Client: The target is a chemotaxis protein from Brevundimonas.

Target sequence: MPADASSLLAALAAEIGDVRSGVDRVSGLLSDLVRRLPAEHRAEALTDAQALDVLIQRLDAVSGVLNGLASGQTSADAVSTVLLADMAGRLNGRQPARASADAGDLHLFD

Starting minibinder: SEEERRLEDLLARLRDLEARIRAGDKEAFFEFSDLNRELHPGSGPEKPLDPDSLEHRGAFLFNARMKIRDVERQLARARAR

Folding the sequences together gives this model.
């Protein structure tokens, strides 16, 4: 059964990787389409499109934790590699909180 | 040509910064902001940047992808002469 649990964790990580690849392809498509929008519509579309890279970061974190567990890391060690403190807190069962920073008018390369 | 070399150098730098930001490199986050200011003087966020913000990193990564694709298109046009 321990070997079955390790195999399951690795399989879940691979499934998350497949989802991440799908989101990444959609993000790539949106980066082309947002460029083609009239300027008055771009800000709204950009905000929504930027959310896809937030999802990619979350999927990468979850996949990394699952792979760490599958390779024999403790929960604490696997979660310690998560880059964003609010995500690490949620994965440890601690205070669930949204990120405090606001991206707002974060327009680049205009 | 000089334009092709300039675009190739820019593209390589953008790709490096995007990959480093995605890997959690906080210095690349601020280097990307500096590059944006260099290419678009007077632009940039009005509030302090937070490299630990999921939303700030998402915005930077998506904007990097858009700029990379734009530079790729410019380079393709320059090479087609």
């Amino acid at each position: 059964m321990p070997a079955d649990a390790s195999s399951l964790l690795a399989a879940l990580a691979a499934e998350i990787g497949d989802v991440r690849s799908g989101v990444d392809r959609v993000s790539g498509l949106l980066s082309d389409l947002v460029r083609r929008l009239p300027a008055e519509h771009r800000a709204e579309a950009l905000t929504d499109a930027q959310a896809l890279d937030v999802l990619i970061q979350r999927l990468d974190a979850v996949s990394g934790v699952l792979n760490g567990l599958a390779s024999g890391q403790t929960s604490a060690d696997a979660v310690s590699t998560v880059l964003l403190a609010d995500m690490a807190g949620r994965l440890n069962g601690r205070q669930p909180a949204r990120a405090s920073a606001d991206a707002g008018d974060l327009h680049l390369f205009d | 040509s000089e334009e092709e070399r300039r675009l190739e150098d820019l593209l390589a730098r953008l790709r490096d910064l995007e990959a480093r930001i995605r890997a959690g490199d906080k210095e690349a986050f601020f280097e990307f902001s500096d590059l944006n200011r260099e290419l678009h003087p007077g632009s940039g966020p009005e509030k302090p940047l937070d490299p630990d913000s999921l939303e700030h990193r998402g915005a930077f990564l998506f904007n990097a992808r858009m700029k990379i694709r734009d530079v790729e298109r410019q380079l393709a046009r320059a090479r087609a002469r």

Consultant: Every structure and binding outcome here is a computed prediction, not a measurement.

Client: What happens with binder Gly58 to Leu, in helix 3?

Consultant: Predicted binding is reduced, so the start remains the working design. Neither sequence is placed reliably on the target, so contacts cannot explain the difference.

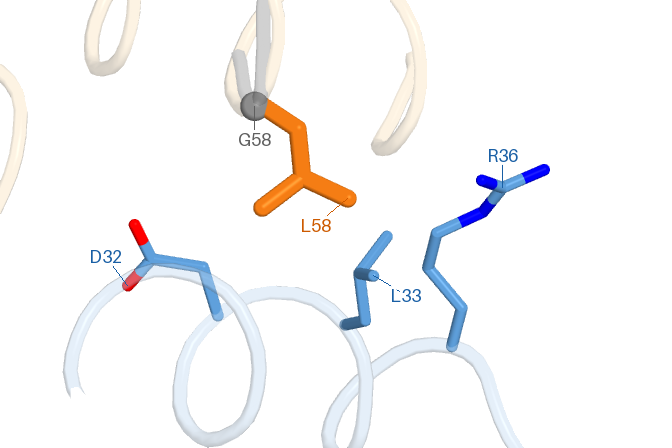
Gly58 to Leu, with the old binder overlaid on the new pose: old side chain gray, new one orange, and target Asp32, Leu33 and Arg36 blue. The close-ups each come from a single predicted structure, whose polar contacts are dashed; only those that persist from model to model count as bonds in the text.

Client: And Pro45 to Tyr in the loop, with Arg57 to Ser and Gly58 to Ser in helix 3?

Consultant: This variant ranks lower. Its placement is also uncertain, and no single change can be blamed.

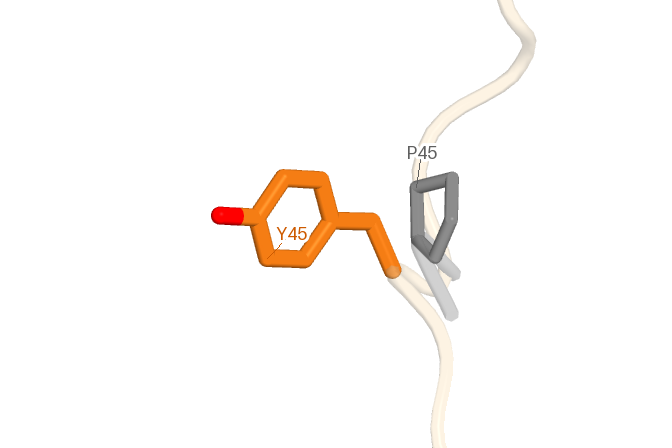
Pro45 to Tyr, with the old binder overlaid on the new pose and no target residue close enough to draw.

Client: What about His40 to Asn and Asp50 to Ala in the loop, plus Ala59 to Met in helix 3?

Consultant: It is a poorer predicted binder than the start, again without a dependable pose to interpret.

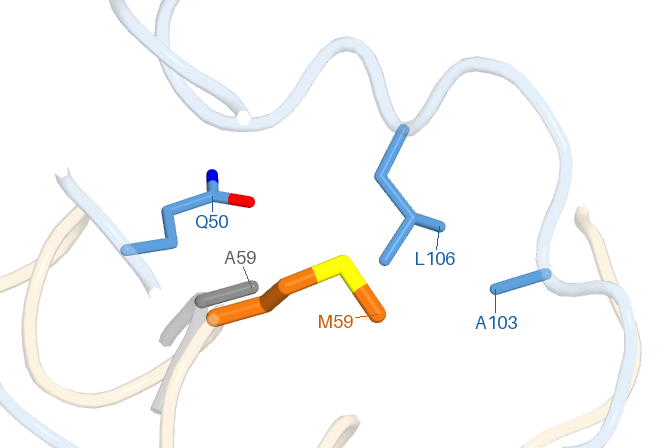
Ala59 to Met, with target Gln50, Ala103 and Leu106.

Client: Ser33 to Ile and Asn36 to Met in helix 2, with Arg73 to Glu in helix 3?

Consultant: Predicted binding is greatly improved, and all three changes enter the working design. The binder now has a defined pose. Glu73 forms a salt bridge with target Arg35, which the old arginine might have repelled. Met36 lays its nonpolar side chain against target Phe109, while Ile33 makes no consistent contact. Charge pairing and hydrophobic packing may both help, but their effects cannot be separated.

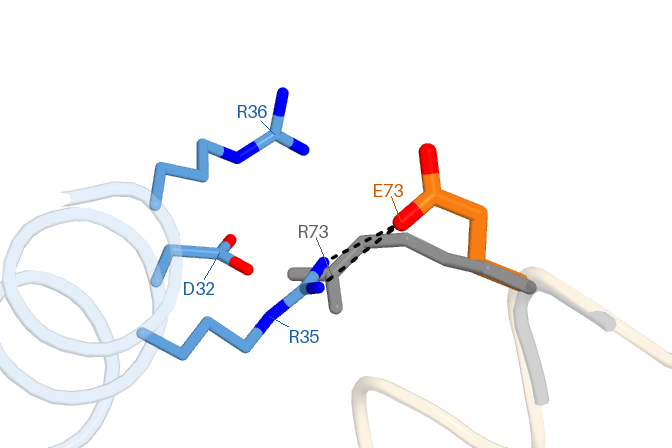
Arg73 to Glu, with target Asp32, Arg35 and Arg36.

Client: How does Asp70 to Tyr, in helix 3, fare?

Consultant: It ranks far lower. Asp70 forms a salt bridge with target Arg35, and with tyrosine the pose becomes uncertain. Losing the charge, adding a bulky ring, or both could be responsible.

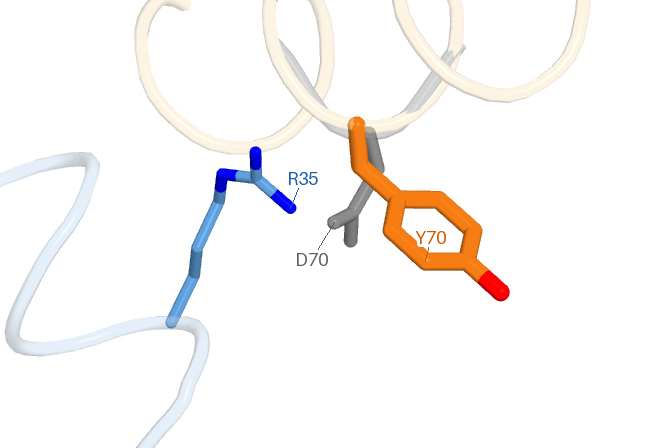
Asp70 to Tyr, overlaid on the earlier pose, with target Arg35.

Client: Arg22 to Asn in helix 1, together with Phe62 to Ile in helix 3?

Consultant: Predicted binding is much weaker, with no reliable pose. In the working design, Arg22 pairs with target Asp53, and Phe62 nestles among target Leu30, Ser31, Val34, Leu46, Ala49 and Gln50. Asparagine lacks the charge, and isoleucine may fill that largely nonpolar patch less well. Either could matter.

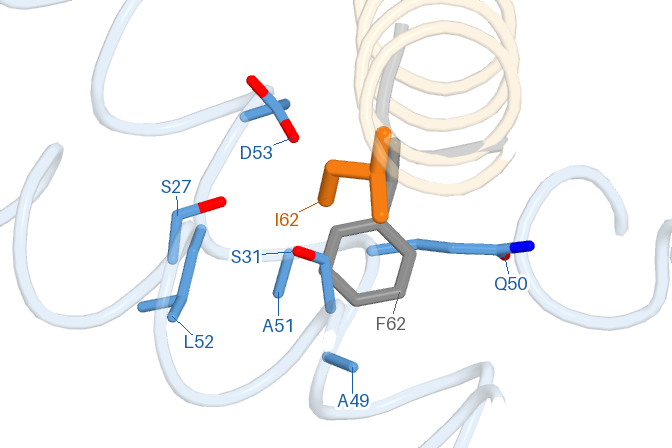
Phe62 to Ile, overlaid on the earlier pose, with target residues including Ser31, Ala49 and Gln50.

Client: What does Arg22 to Ile do alone?

Consultant: It gives a far poorer predicted binder, whose placement is unresolved. Although Arg22 lies near the like charge of target Arg20, its salt bridge to target Asp53 seems to outweigh that repulsion. This fits both variants that remove it.

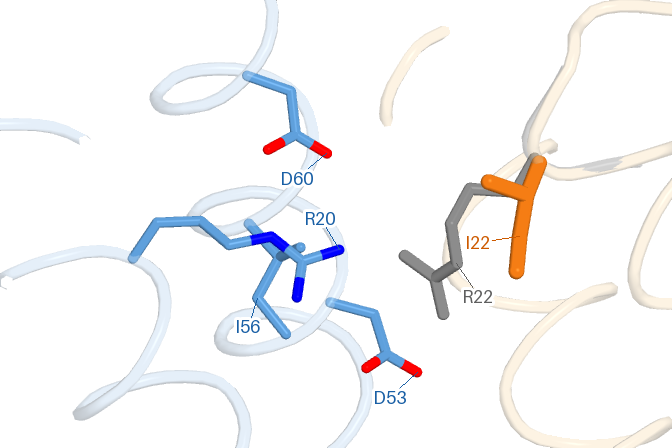
Arg22 to Ile, with target Arg20, Asp53, Ile56 and Asp60.

Client: And Arg65 to Leu, in helix 3?

Consultant: Predicted binding is sharply reduced. Arg65 forms a salt bridge with target Asp24, hydrogen bonds to that residue's backbone and to Ser27, and lies along Ser27, Gly28 and Ser31. Leucine's side chain can make none of those polar bonds, which probably explains why no clear pose remains.

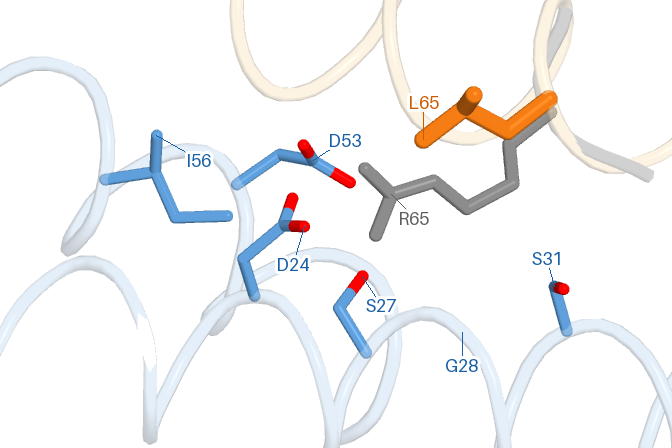
Arg65 to Leu, overlaid on the earlier pose, with target residues including Asp24, Ser27 and Ser31.

Client: Arg69 to Gln, one turn along that helix?

Consultant: Predicted binding is stronger, and Gln69 joins the working design. Arg69 pairs with target Asp32 but also presses against the positive Arg35. Glutamine instead hydrogen bonds to target Ser31 and the backbone of Gly28 and Asp32, still touching Arg35. A neutral amide plausibly suits this mixed-charge patch better. Elsewhere, binder His40 loses contact with target Asp110, and binder Glu46 approaches the like charge of target Asp105.

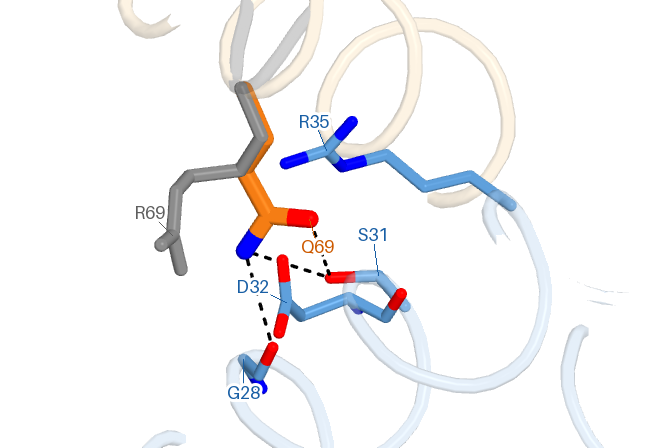
Arg69 to Gln, with target Gly28, Ser31, Asp32 and Arg35.

Client: What about Asp70 to Trp, next door?

Consultant: The variant ranks lower. Asp70 now only grazes target Arg35, as does tryptophan, so the contacts offer little explanation. As with tyrosine, lost negative charge or added bulk may be the cost.

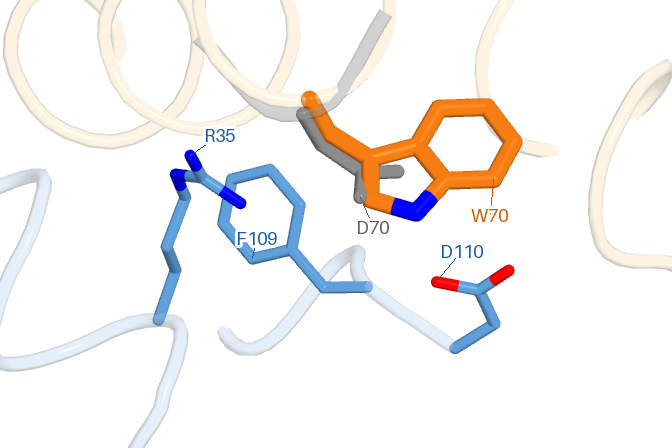
Asp70 to Trp, with target Arg35, Phe109 and Asp110.

Client: Met66 to Leu, also in helix 3?

Consultant: Predicted binding is much weaker. Yet leucine keeps methionine's contacts with target Ser31, Val34 and Arg35, and both it and binder Lys67 gain contact with target Phe109. The contacts do not account for the drop. Perhaps flexible, unbranched methionine fits where a branched side chain sits awkwardly.

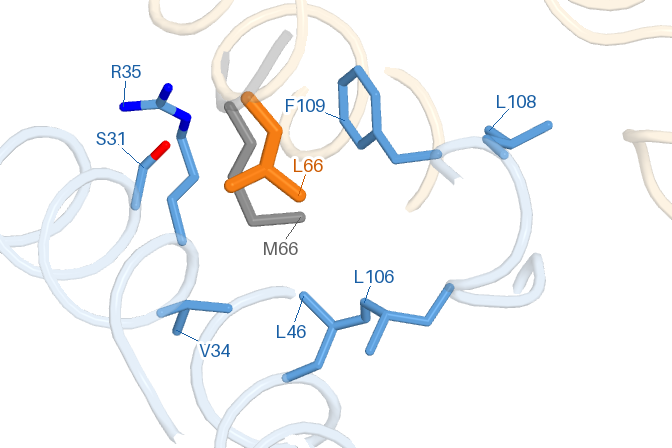
Met66 to Leu, with target residues including Ser31, Val34, Arg35 and Phe109.

Client: How about Phe60 to Ala with Met66 to Arg, in the same helix?

Consultant: That pair ranks far lower and cannot be placed with confidence. Alanine removes the ring that rests on target Leu106, while arginine puts a positive charge where methionine meets target Val34 and Arg35. Both are plausible costs, but neither is isolated.

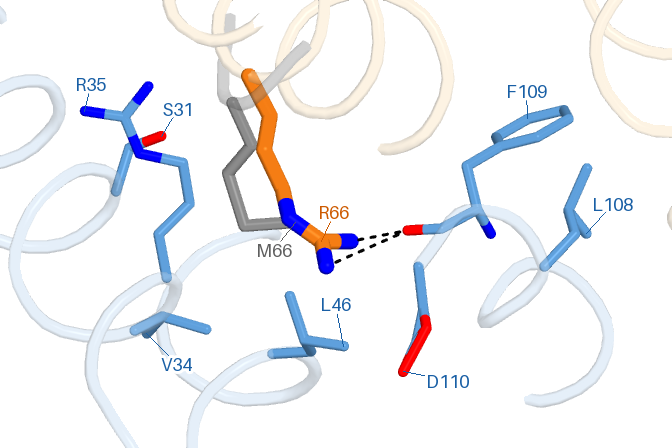
Met66 to Arg, with target residues including Val34, Arg35 and Phe109.

Client: Glu55 to Tyr and Asp70 to Phe, both in helix 3?

Consultant: Predicted binding is greatly reduced, and the pose is uncertain. The original contacts are marginal: Glu55 brushes target Val54, Ala101 and Ala103, and Asp70 brushes target Arg35. The result fits the other aromatic replacements at position 70, though Tyr55 may contribute.

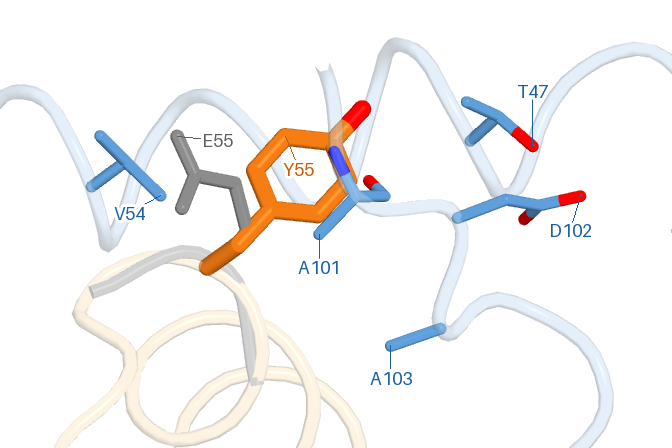
Glu55 to Tyr, overlaid on the earlier pose, with target residues including Val54, Ala101 and Ala103.

Client: Ala23 to Gln in helix 1, with Gln69 to Ile in helix 3?

Consultant: This is a much poorer predicted binder, lacking a settled pose. Ala23 hardly reaches target Leu83, whereas Gln69 makes hydrogen bonds that isoleucine's side chain cannot. Their loss is the likelier cause, although the pair cannot prove it.

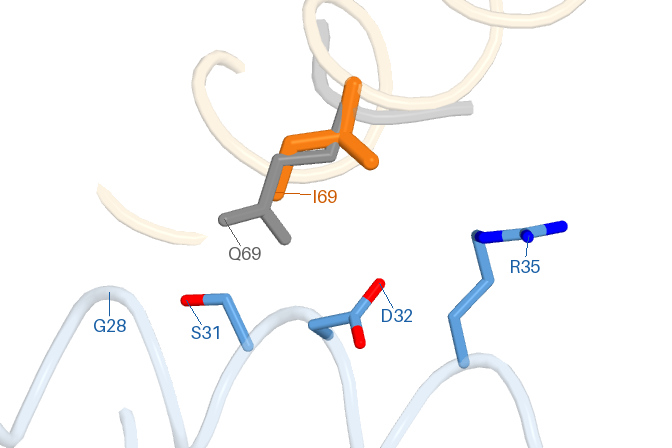
Gln69 to Ile, with target Gly28, Ser31, Asp32 and Arg35.

Client: Pro45 to Ala in the loop, with Phe60 to Val in helix 3?

Consultant: Predicted binding is improved, and both changes are carried forward. The old residues rest against target Leu106; their replacements only skim it, with Val60 also skimming Leu108. Meanwhile, binder Leu49 gains contact with Leu106, binder Ser43 meets Leu108, and binder Gly44 forms a backbone-to-backbone hydrogen bond with target His107. Hydrogen bonds from binder Phe62's backbone to target Asp53, and from binder Arg65 to target Asp24's backbone, are lost. The smaller residues may let the loop settle differently against the target's tail, but neither earns the credit alone.

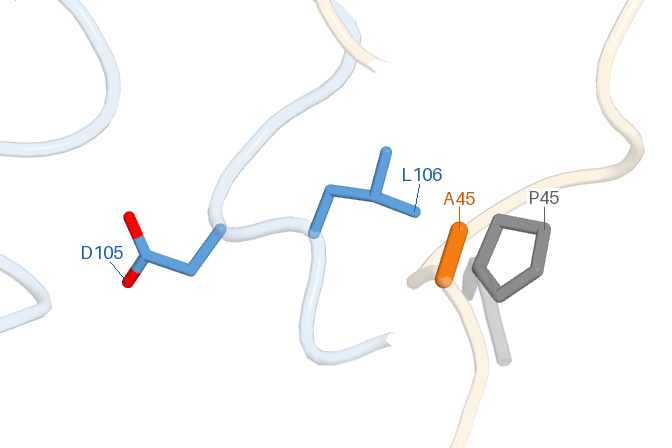
Pro45 to Ala, with target Asp105 and Leu106.

Client: And Ala19 to Arg and Ala23 to Gln in helix 1, with Ser43 to Gly in the loop?

Consultant: Predicted binding is essentially unchanged, so the working design stays. Position 19 has no lasting contact either way, and position 23 stays at the fringe of target Leu83. Gly43 gives up the contact with target Leu108, and binder Gly44 loses its bond to target His107. Those loop contacts may be dispensable, unless the other changes compensate.

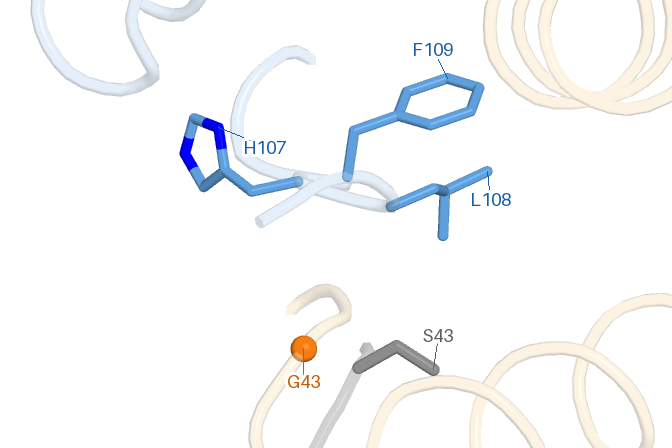
Ser43 to Gly, with target His107, Leu108 and Phe109.

Client: Which design ranks highest overall?

Consultant: The one carrying Ser33 to Ile, Asn36 to Met, Pro45 to Ala, Phe60 to Val, Arg69 to Gln and Arg73 to Glu. It ranks far above the start, with a confidently predicted interface.

Its sequence: SEEERRLEDLLARLRDLEARIRAGDKEAFFEFIDLMRELHPGSGAEKPLDPDSLEHRGAVLFNARMKIQDVEEQLARARAR

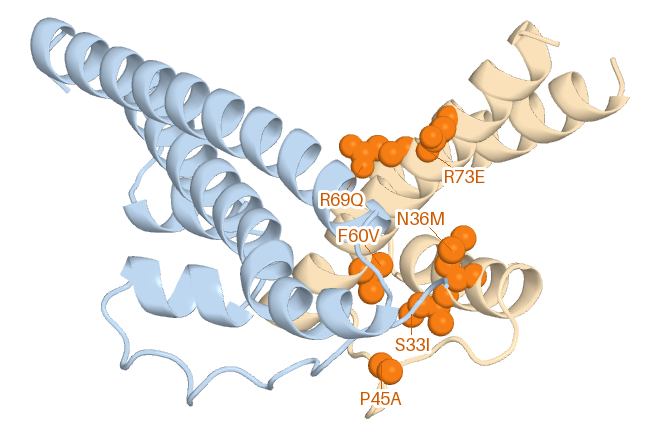
The whole final complex, with the target pale blue, the binder pale orange and side chains that differ from the start as orange spheres.

Client: What does this target want from a binder?

Consultant: The predictions favor a nonpolar core flanked by matched polar groups, mostly on binder helix 3. Aromatic Phe62 and flexible Met66 cover the patch around target Leu30, Val34 and Leu46. Binder Leu54 meets target Val54, Leu84 and Met87, while binder Phe32, Met36 and Leu49 engage the tail's Leu106, Leu108 and Phe109, though none of these four binder positions is varied alone.

Around that core, they favor arginine at 22 and 65 for target Asp53 and Asp24, a neutral amide at 69 for target Ser31 and nearby backbone, and an acid at 73 for target Arg35 and Arg36. Smaller residues at 45 and 60 are favored as a pair. The predictions argue against aromatic rings at 70, nonpolar replacements at 22, 65 and probably 69, positive charge facing target Arg35, and even a seemingly conservative leucine at 66.